User: The target is a histidine triad (HIT) family protein from Bacillaceae: MNNSCIFCSVTKGDIPSNTIMENDWTKSFLDIRPINPGHTLVIPKMHVNSIHDLNEENYLRLMESVRQISSILHEKFTPRKVGIAIAGFDIEHLHIHVVPMYRYHDITSEKYLTGTILEADPNSLKEIEEFIKSE

The starting nanobody is: QVQLQESGGGLVQAGGSLRLSCAASGNIDDLLFMGWYRQAPGKEREFVAAIHISGNTRYADSVKGRFTISRDNAKNTVYLQMNSLKPEDTAVYYCASIFRPYWGQGTQVTVSS

Folding the sequences together gives this model.
Amino acid sequence: MNNSCIFCSVTKGDIPSNTIMENDWTKSFLDIRPINPGHTLVIPKMHVNSIHDLNEENYLRLMESVRQISSILHEKFTPRKVGIAIAGFDIEHLHIHVVPMYRYHDITSEKYLTGTILEADPNSLKEIEEFIKSE
Amino acid sequence: QVQLQESGGGLVQAGGSLRLSCAASGNIDDLLFMGWYRQAPGKEREFVAAIHISGNTRYADSVKGRFTISRDNAKNTVYLQMNSLKPEDTAVYYCASIFRPYWGQGTQVTVSS
């Protein structure tokens, strides 16, 4: 199969990531095109495309990781709300966006349509990763 | 779309103290997460301290216990209180936004032995 999956490569360690949390089933890492500081992707390590492709056990394990990331981001960034969304069409590996929000449209299409979402500087991502992990 | 202006640098004796300020303006999303970096002659720029608008902070090991970063959110101003200064702290100190990096022009700190 010639369908390369960048997120499968991330879970195997073939592509570097700014990993926030990892267990046997899931990996949570910073988005390289973040909406706000701490914008994290939570992904299953198994390759599935959609949330309804998960059985109950795998669904619950994924969503527990989302809950833990939401708690971490709330503590570190004190957002008005932690936004949770599944929306991307360009990578066919399930990924859940977990985003510190300060304005209602932080997780809607406004920032994408206005072009305010940019590829992150790698040093910025490293600093944010270390900030999240620090006491 | 962020403007950063450092001030408060100067010459100080070893063991002394100095307070740097960084006045910031521009896109609020870029002002949420601010920091200080420094560059000594012939060396690479290095991280010193960071502060998020939440008040949470991080410090380089070389400055922990001696430096304190703080911010006044009403004034959009970030501070670096530097105590127990050493000659190895001599550098140009830069204020920066961290999420999308913007840099100030730098302020010189010189610590005499």
């Amino acid at each position: 199969m010639n369908n390369s999956c960048i997120f499968c490569s991330v879970t195997k360690g073939d592509i570097p990531s700014n990993t926030i949390m990892e267990n046997d089933w899931t990996k949570s890492f910073l988005d390289i095109r973040p909406i706000n500081p701490g914008h994290t992707l939570v992904i299953p390590k198994m390759h599935v495309n959609s949330i309804h492709d998960l059985n109950e056990e795998n669904y619950l394990r994924l969503m527990e990781s989302v809950r833990q990331i939401s708690s971490i981001l709330h503590e570190k960034f004190t957002p008005r709300k932690v936004g949770i969304a599944i929306a991307g069409f360009d990578i066919e590996h399930l990924h859940i966006h977990v985003v510190p929000m300060y304005r209602y449209h932080d997780i809607t299409s406004e920032k994408y349509l206005t072009g305010t979402i940019l590829e992150a500087d790698p040093n910025s991502l490293k600093e944010i990763e270390e900030f999240i992990k620090s006491e | 779309q962020v403007q950063l202006q450092e001030s408060g640098g100067g010459l100080v004796q070893a063991g002394g103290s100095l307070r740097l300020s960084c006045a910031a303006s521009g896109n609020i999303d870029d002002l949420l997460f601010m920091g200080w970096y420094r560059q000594a002659p012939g060396k690479e720029r290095e991280f010193v301290a960071a502060i998020h608008i939440s008040g949470n902070t991080r410090y380089a090991d070389s400055v922990k216990g001696r430096f304190t970063i703080s911010r006044d959110n009403a004034k959009n101003t970030v501070y670096l209180q530097m105590n127990s200064l050493k000659p190895e702290d001599t550098a140009v100190y830069y204020c920066a936004s961290i999420f999308r990096p913007y840099w100030g022009q730098g302020t010189q700190v010189t610590v005499s032995s």

Where do they meet?

Expert: The site combines target helices bearing Lys76, Phe77, Glu127 and Phe131 with loops bearing Pro34 to Pro37, Tyr102 and Arg103. The nanobody uses all three CDRs and framework Phe47. Numbering is sequential along each chain, without an antibody scheme. All structures and binding outcomes here are computer predictions rather than measurements.

User: With the starting design as the baseline, what does D29A+T57S do?

Expert: Predicted affinity falls sharply, and the model cannot place the nanobody reliably. In CDR1, Asp29 forms salt bridges with the target's Arg103 and Lys111, which alanine cannot make. Thr57 in CDR2 only grazes the target, so the lost charge is the likelier cause.

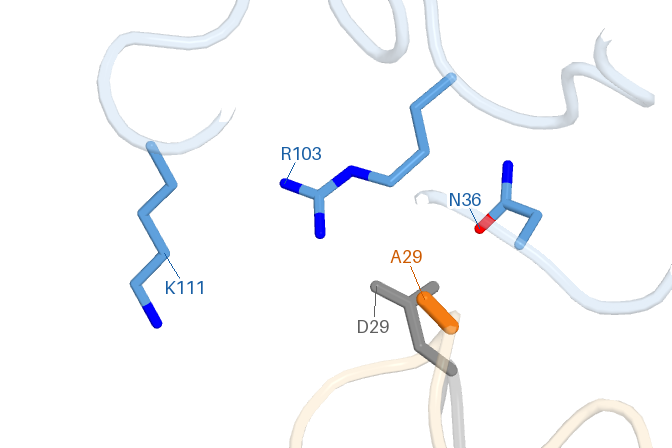
D29A near Arg103 and Lys111, with the old side chain gray, the new one orange and target residues blue. Dashes in these pictures mark polar contacts in a single prediction; the discussion ignores those that don't recur across predictions.

User: And F99L+P101G, in CDR3?

Expert: It is predicted to be very harmful, with no dependable pose. The binder's Phe99 lies against the target's Pro34 to Pro37 loop, and Pro101 against the target's Asp121. Leucine offers less surface and glycine may loosen CDR3, but this trial cannot separate the effects.

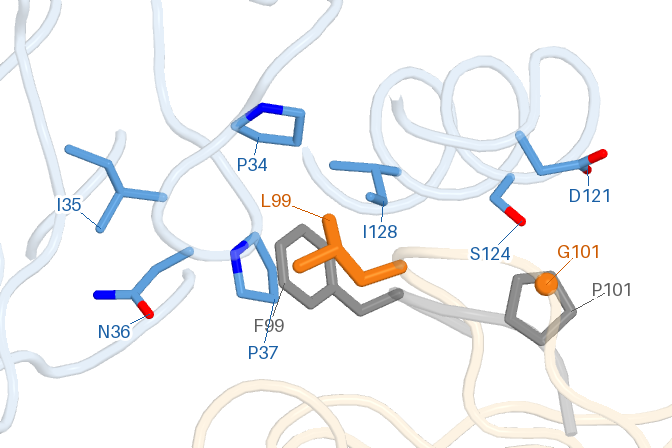
F99L+P101G with the target's Pro34 to Pro37, Asp121 and Ser124.

User: What about D29R+R58L?

Expert: It comes out far behind in the prediction, and its placement is uncertain. Arg29 would bring positive charge toward the target's Arg103 and Lys111. In CDR2, leucine cannot keep Arg58's salt bridges to the target's Glu127 and Glu130. Either could be costly.

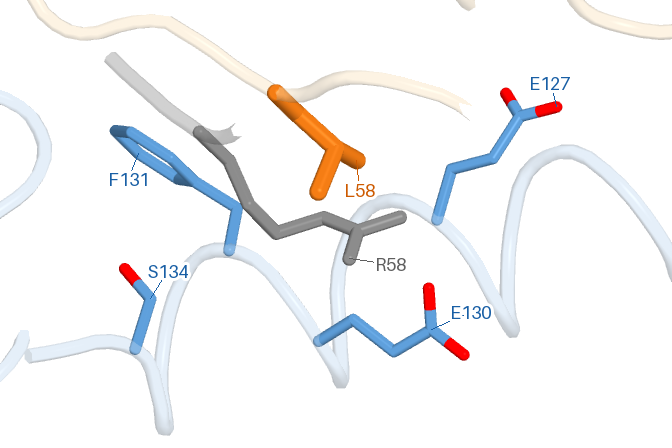
R58L beside the target's Glu127, Glu130, Phe131 and Ser134.

User: How does I98V fare?

Expert: Predicted binding is much weaker, without a trustworthy pose. Ile98 in CDR3 rests on the target's Glu127 and hydrogen-bonds through its backbone to Ser124. Valine is just one carbon smaller, so these contacts hardly explain so large a drop.

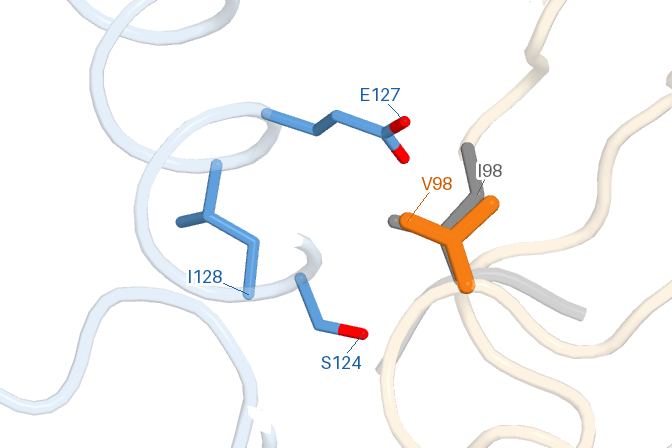
I98V with the target's Ser124, Glu127 and Ile128.

User: What happens with S54D+P101Y?

Expert: The pair is predicted to be strongly deleterious, leaving the binding mode unresolved. Ser54 in CDR2 hydrogen-bonds to the backbone of the target's Lys76, where aspartate may be a poor partner. Tyrosine replaces the compact proline beside the target's Asp121 and may crowd it.

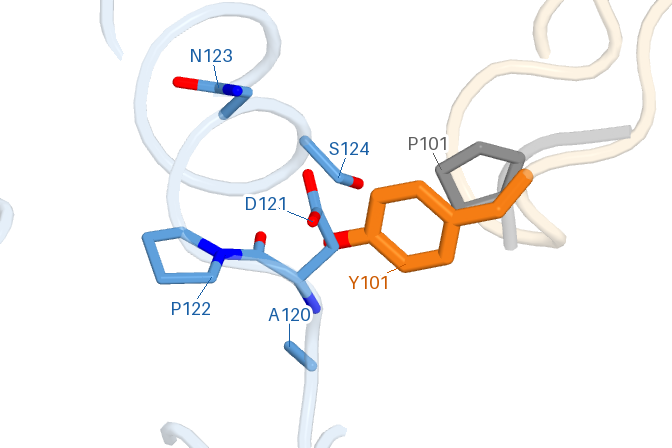
P101Y laid onto the earlier design's pose, near the target's Ala120 to Ser124.

User: And D29Y+H52Y?

Expert: Predicted affinity falls steeply, and no reliable complex emerges. Tyr29 gives up the charge that pairs with the target's Arg103 and Lys111. His52 in CDR2 sits against the target's Phe77 and Phe131, where tyrosine might be too large, though neither mutation is isolated.

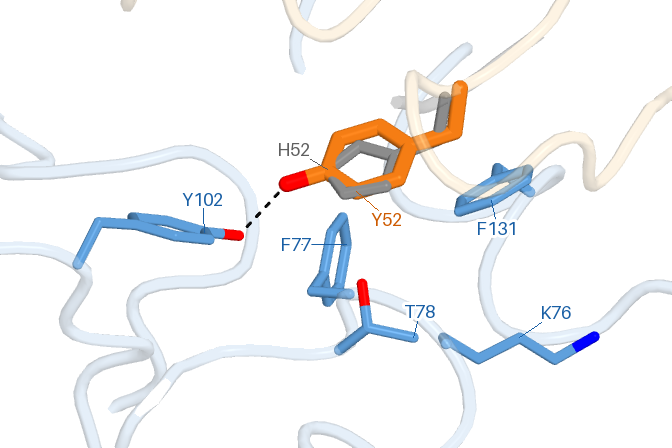
H52Y among the target's Phe77, Tyr102 and Phe131.

User: What does H52F+T57L do?

Expert: It comes out behind in the prediction. Phe52 keeps histidine's contacts with the target's Phe77 and Phe131 and adds Pro37 and Tyr102, while Leu57 stays peripheral. However, the binder's Ser54 loses its hydrogen bond to the target's Lys76 backbone, suggesting that the added bulk shifts CDR2.

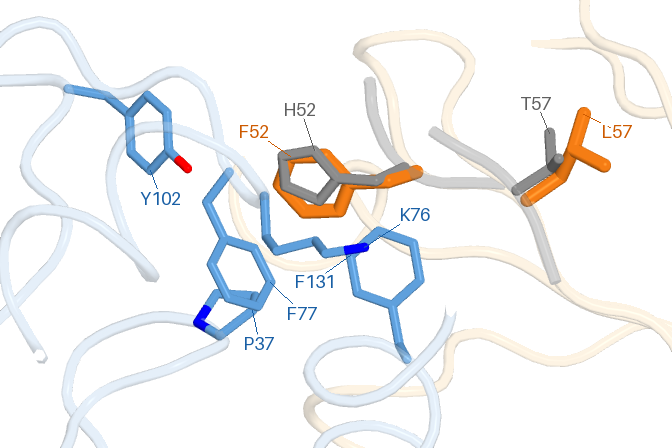
H52F+T57L with the target's Pro37, Lys76, Phe77, Tyr102 and Phe131.

User: What about F99L alone?

Expert: It is predicted to be very harmful, with no convincing placement. The drop therefore needs no help from P101G. In this baseline, Phe99's broad ring may be needed to cover the target's Pro34 to Pro37 loop.

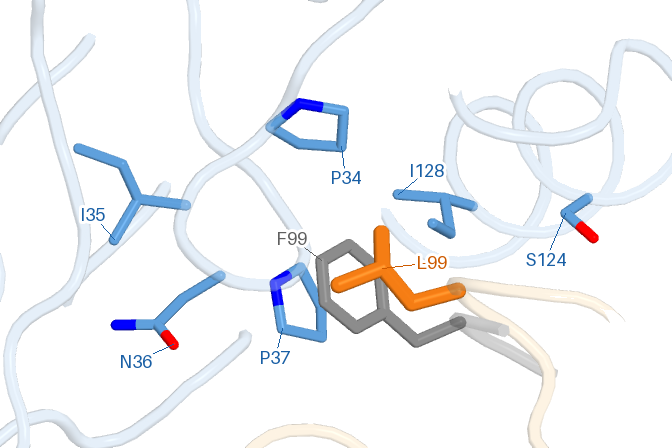
F99L facing the target's Pro34 to Pro37, Ser124 and Ile128.

User: And F99D?

Expert: Predicted binding is far weaker, and the pose is again uncertain. Aspartate puts a small, charged group where the ring meets the target's Pro34 and Pro37, probably sacrificing nonpolar packing and making the site costly to bury.

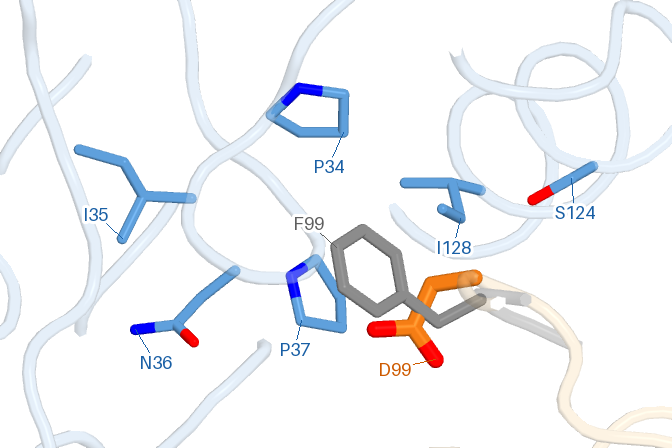
F99D facing the target's Pro34 to Pro37, Ser124 and Ile128.

User: How does D29S fare?

Expert: It comes out far behind in the prediction, without a settled pose. Serine can hydrogen-bond but cannot form Asp29's salt bridges to the target's Arg103 and Lys111, and in this baseline it apparently finds no adequate substitute.

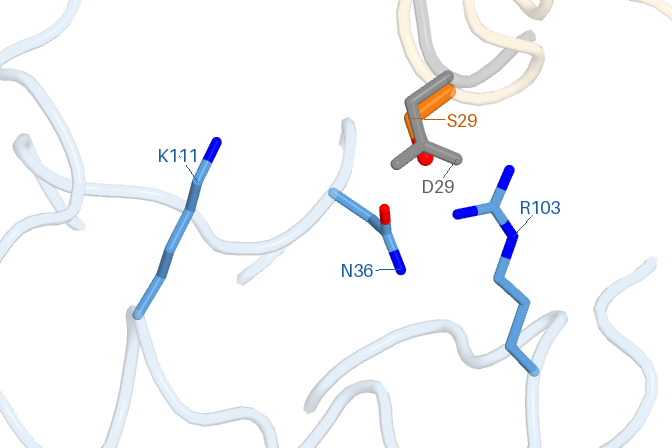
D29S near the target's Asn36, Arg103 and Lys111.

User: And D29Q?

Expert: It is predicted to be neutral, so the baseline stays. Gln29 loses the salt bridges but hydrogen-bonds to the target's Asn36, Arg103 and Ile35 backbone, and also leans on Arg103. These contacts seem to compensate, so negative charge is not essential here.

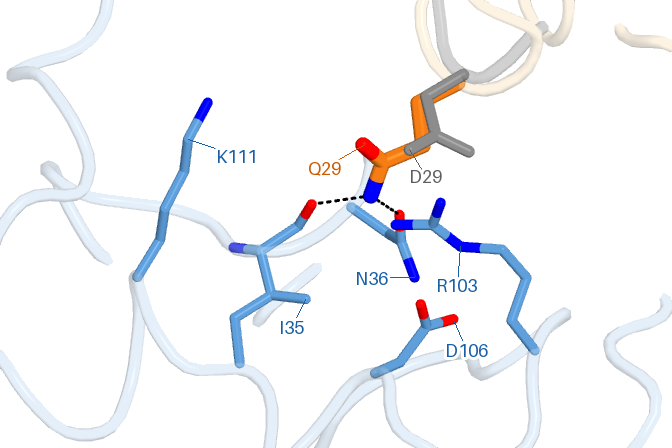
D29Q with the target's Ile35, Asn36, Arg103, Asp106 and Lys111.

User: What does R100Y do?

Expert: Predicted affinity falls heavily, and the model finds no dependable arrangement. Arg100 in CDR3 only brushes the target's Thr116 and Leu118, so its contacts do not explain the loss.

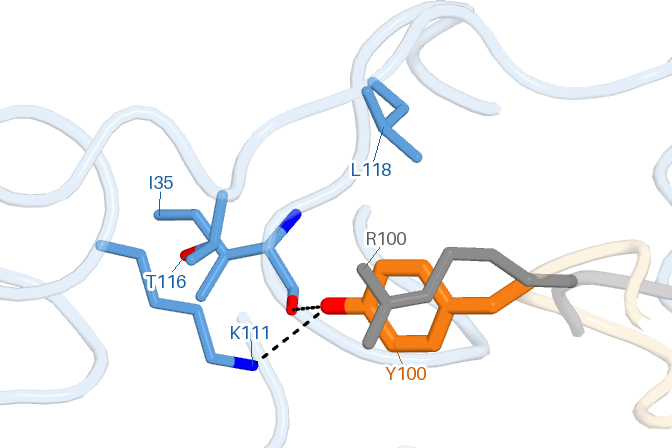
R100Y near the target's Ile35, Lys111, Thr116 and Leu118.

User: What about D29F+I98T?

Expert: This pair is predicted to be highly deleterious, with placement left in doubt. Phe29 offers the target's Arg103 and Lys111 neither a charge nor side-chain hydrogen bonds. Thr98 shortens the side chain resting on the target's Glu127, as valine does. Either may contribute.

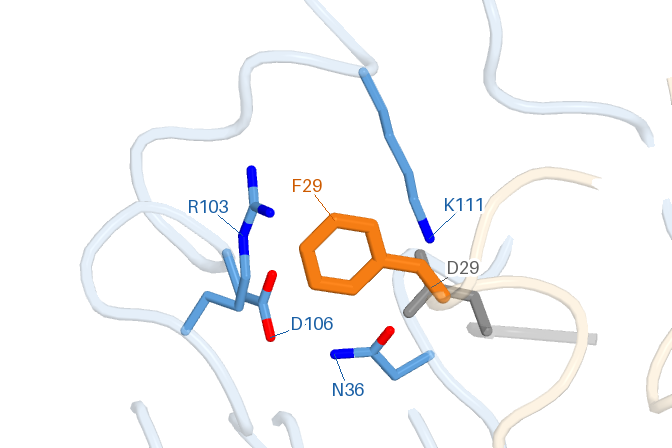
D29F near the target's Asn36, Arg103, Asp106 and Lys111.

User: And T57M+R58N?

Expert: Predicted binding is weaker. Met57, like threonine, only skims the target's Phe131 and Ser134. Asn58 still touches Phe131 but loses arginine's salt bridges to Glu127 and Glu130 and its contact with Ser134, which is the more plausible cause.

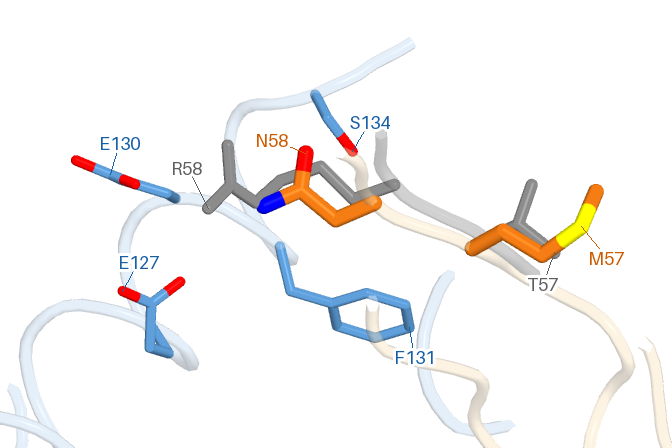
T57M+R58N along the target's Glu127, Glu130, Phe131 and Ser134.

User: What happens with F33L+F99L?

Expert: It is predicted to be helpful and becomes the baseline. In CDR1, Leu33 keeps phenylalanine's contact with the target's Phe131 and exchanges Ile128 for Pro37. Leu99 retains the target's Pro34, Asn36 and Pro37 but loses Ile35 and the backbone hydrogen bond to Ser124.

Elsewhere, the binder's Ile28 and Leu32 gain contacts with the target's Arg103 and Asn36, respectively, while Ser54 and Asn56 each lose a hydrogen bond to the target's backbone. Asp29 now bridges only to Arg103 and lies near the target's negatively charged Asp106.

Since F99L alone is predicted to be very harmful, F33L changes its effect, perhaps by letting the loops settle differently. F33L alone is untested.

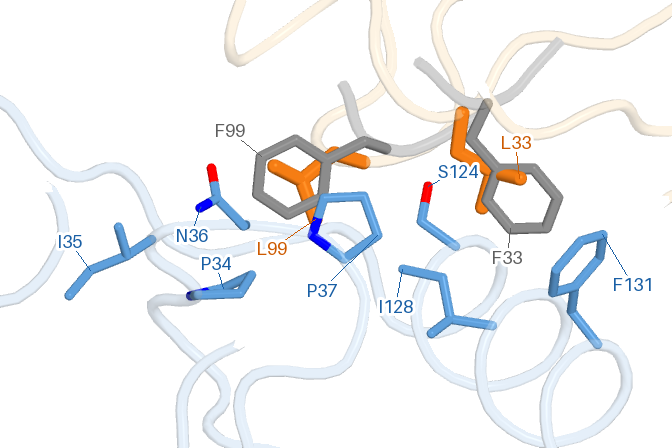
F33L+F99L with the target's Pro34 to Pro37, Ile128 and Phe131.

User: What does D29S do on this baseline?

Expert: Predicted affinity rises greatly, and the mutation is kept. Ser29 trades the salt bridge for hydrogen bonds to the target's Asn36, Arg103 and Ile35 backbone. The binder's Ser54 regains its bond to the target's Lys76 backbone and touches Phe77, while Ile98 again rests on Glu127.

This reverses serine's result in the starting design. With the leucines present, Asp29 has already lost Lys111 and faces Asp106, so removing its charge probably costs less and relieves repulsion.

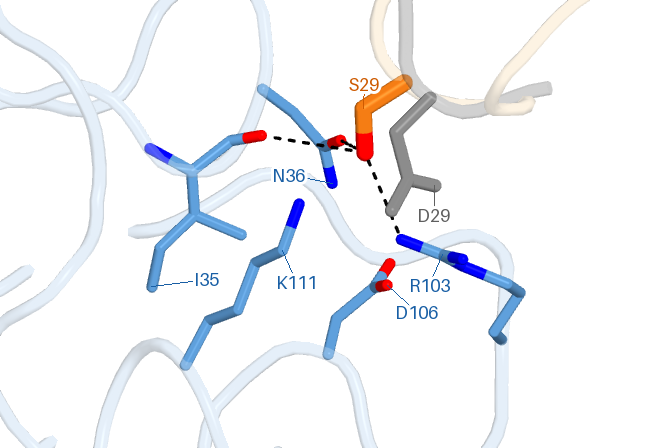
D29S with the target's Ile35, Asn36, Arg103, Asp106 and Lys111.

User: Which design is best overall?

Expert: D29S+F33L+F99L comes out far ahead of the start in the prediction, with a confidently modelled interface: QVQLQESGGGLVQAGGSLRLSCAASGNISDLLLMGWYRQAPGKEREFVAAIHISGNTRYADSVKGRFTISRDNAKNTVYLQMNSLKPEDTAVYYCASILRPYWGQGTQVTVSS

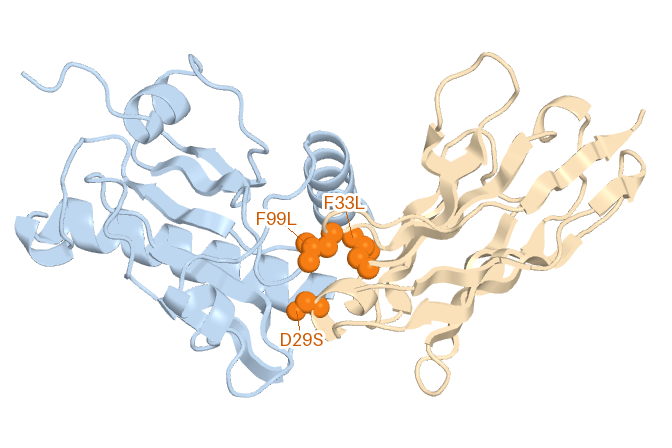
The final complex, with the target pale blue, the binder pale orange and side chains that differ from the start as orange spheres.

User: So what does this target want from a binder?

Expert: The predictions favor nonpolar packing around the target's Pro37 and Phe131, surrounded by polar contacts. Leucines at binder positions 33 and 99 supply that packing together. Alongside them, position 29 is best served by a small, neutral serine that hydrogen-bonds to the target's Ile35 backbone, Asn36 and Arg103.

They also favor keeping the binder's Arg58 opposite the target's Glu127 and Glu130, His52 against its aromatic residues, and Ser54 bonded to its Lys76 backbone, though the evidence comes from paired mutations. In CDR3, they support retaining Ile98 and Arg100, which in the final model hydrogen-bonds to the target's Pro34, Leu118 and Asp121 backbones. Pro101, changed only in pairs, is also worth keeping.

They argue against aspartate at 99, a shorter side chain at 98, tyrosine at 100 and, less certainly, larger rings at 52 or nonpolar or positive residues at 29. Above all, they favor judging mutations in combination, since D29S and F99L are each predicted to be very harmful alone, yet both belong to the best design.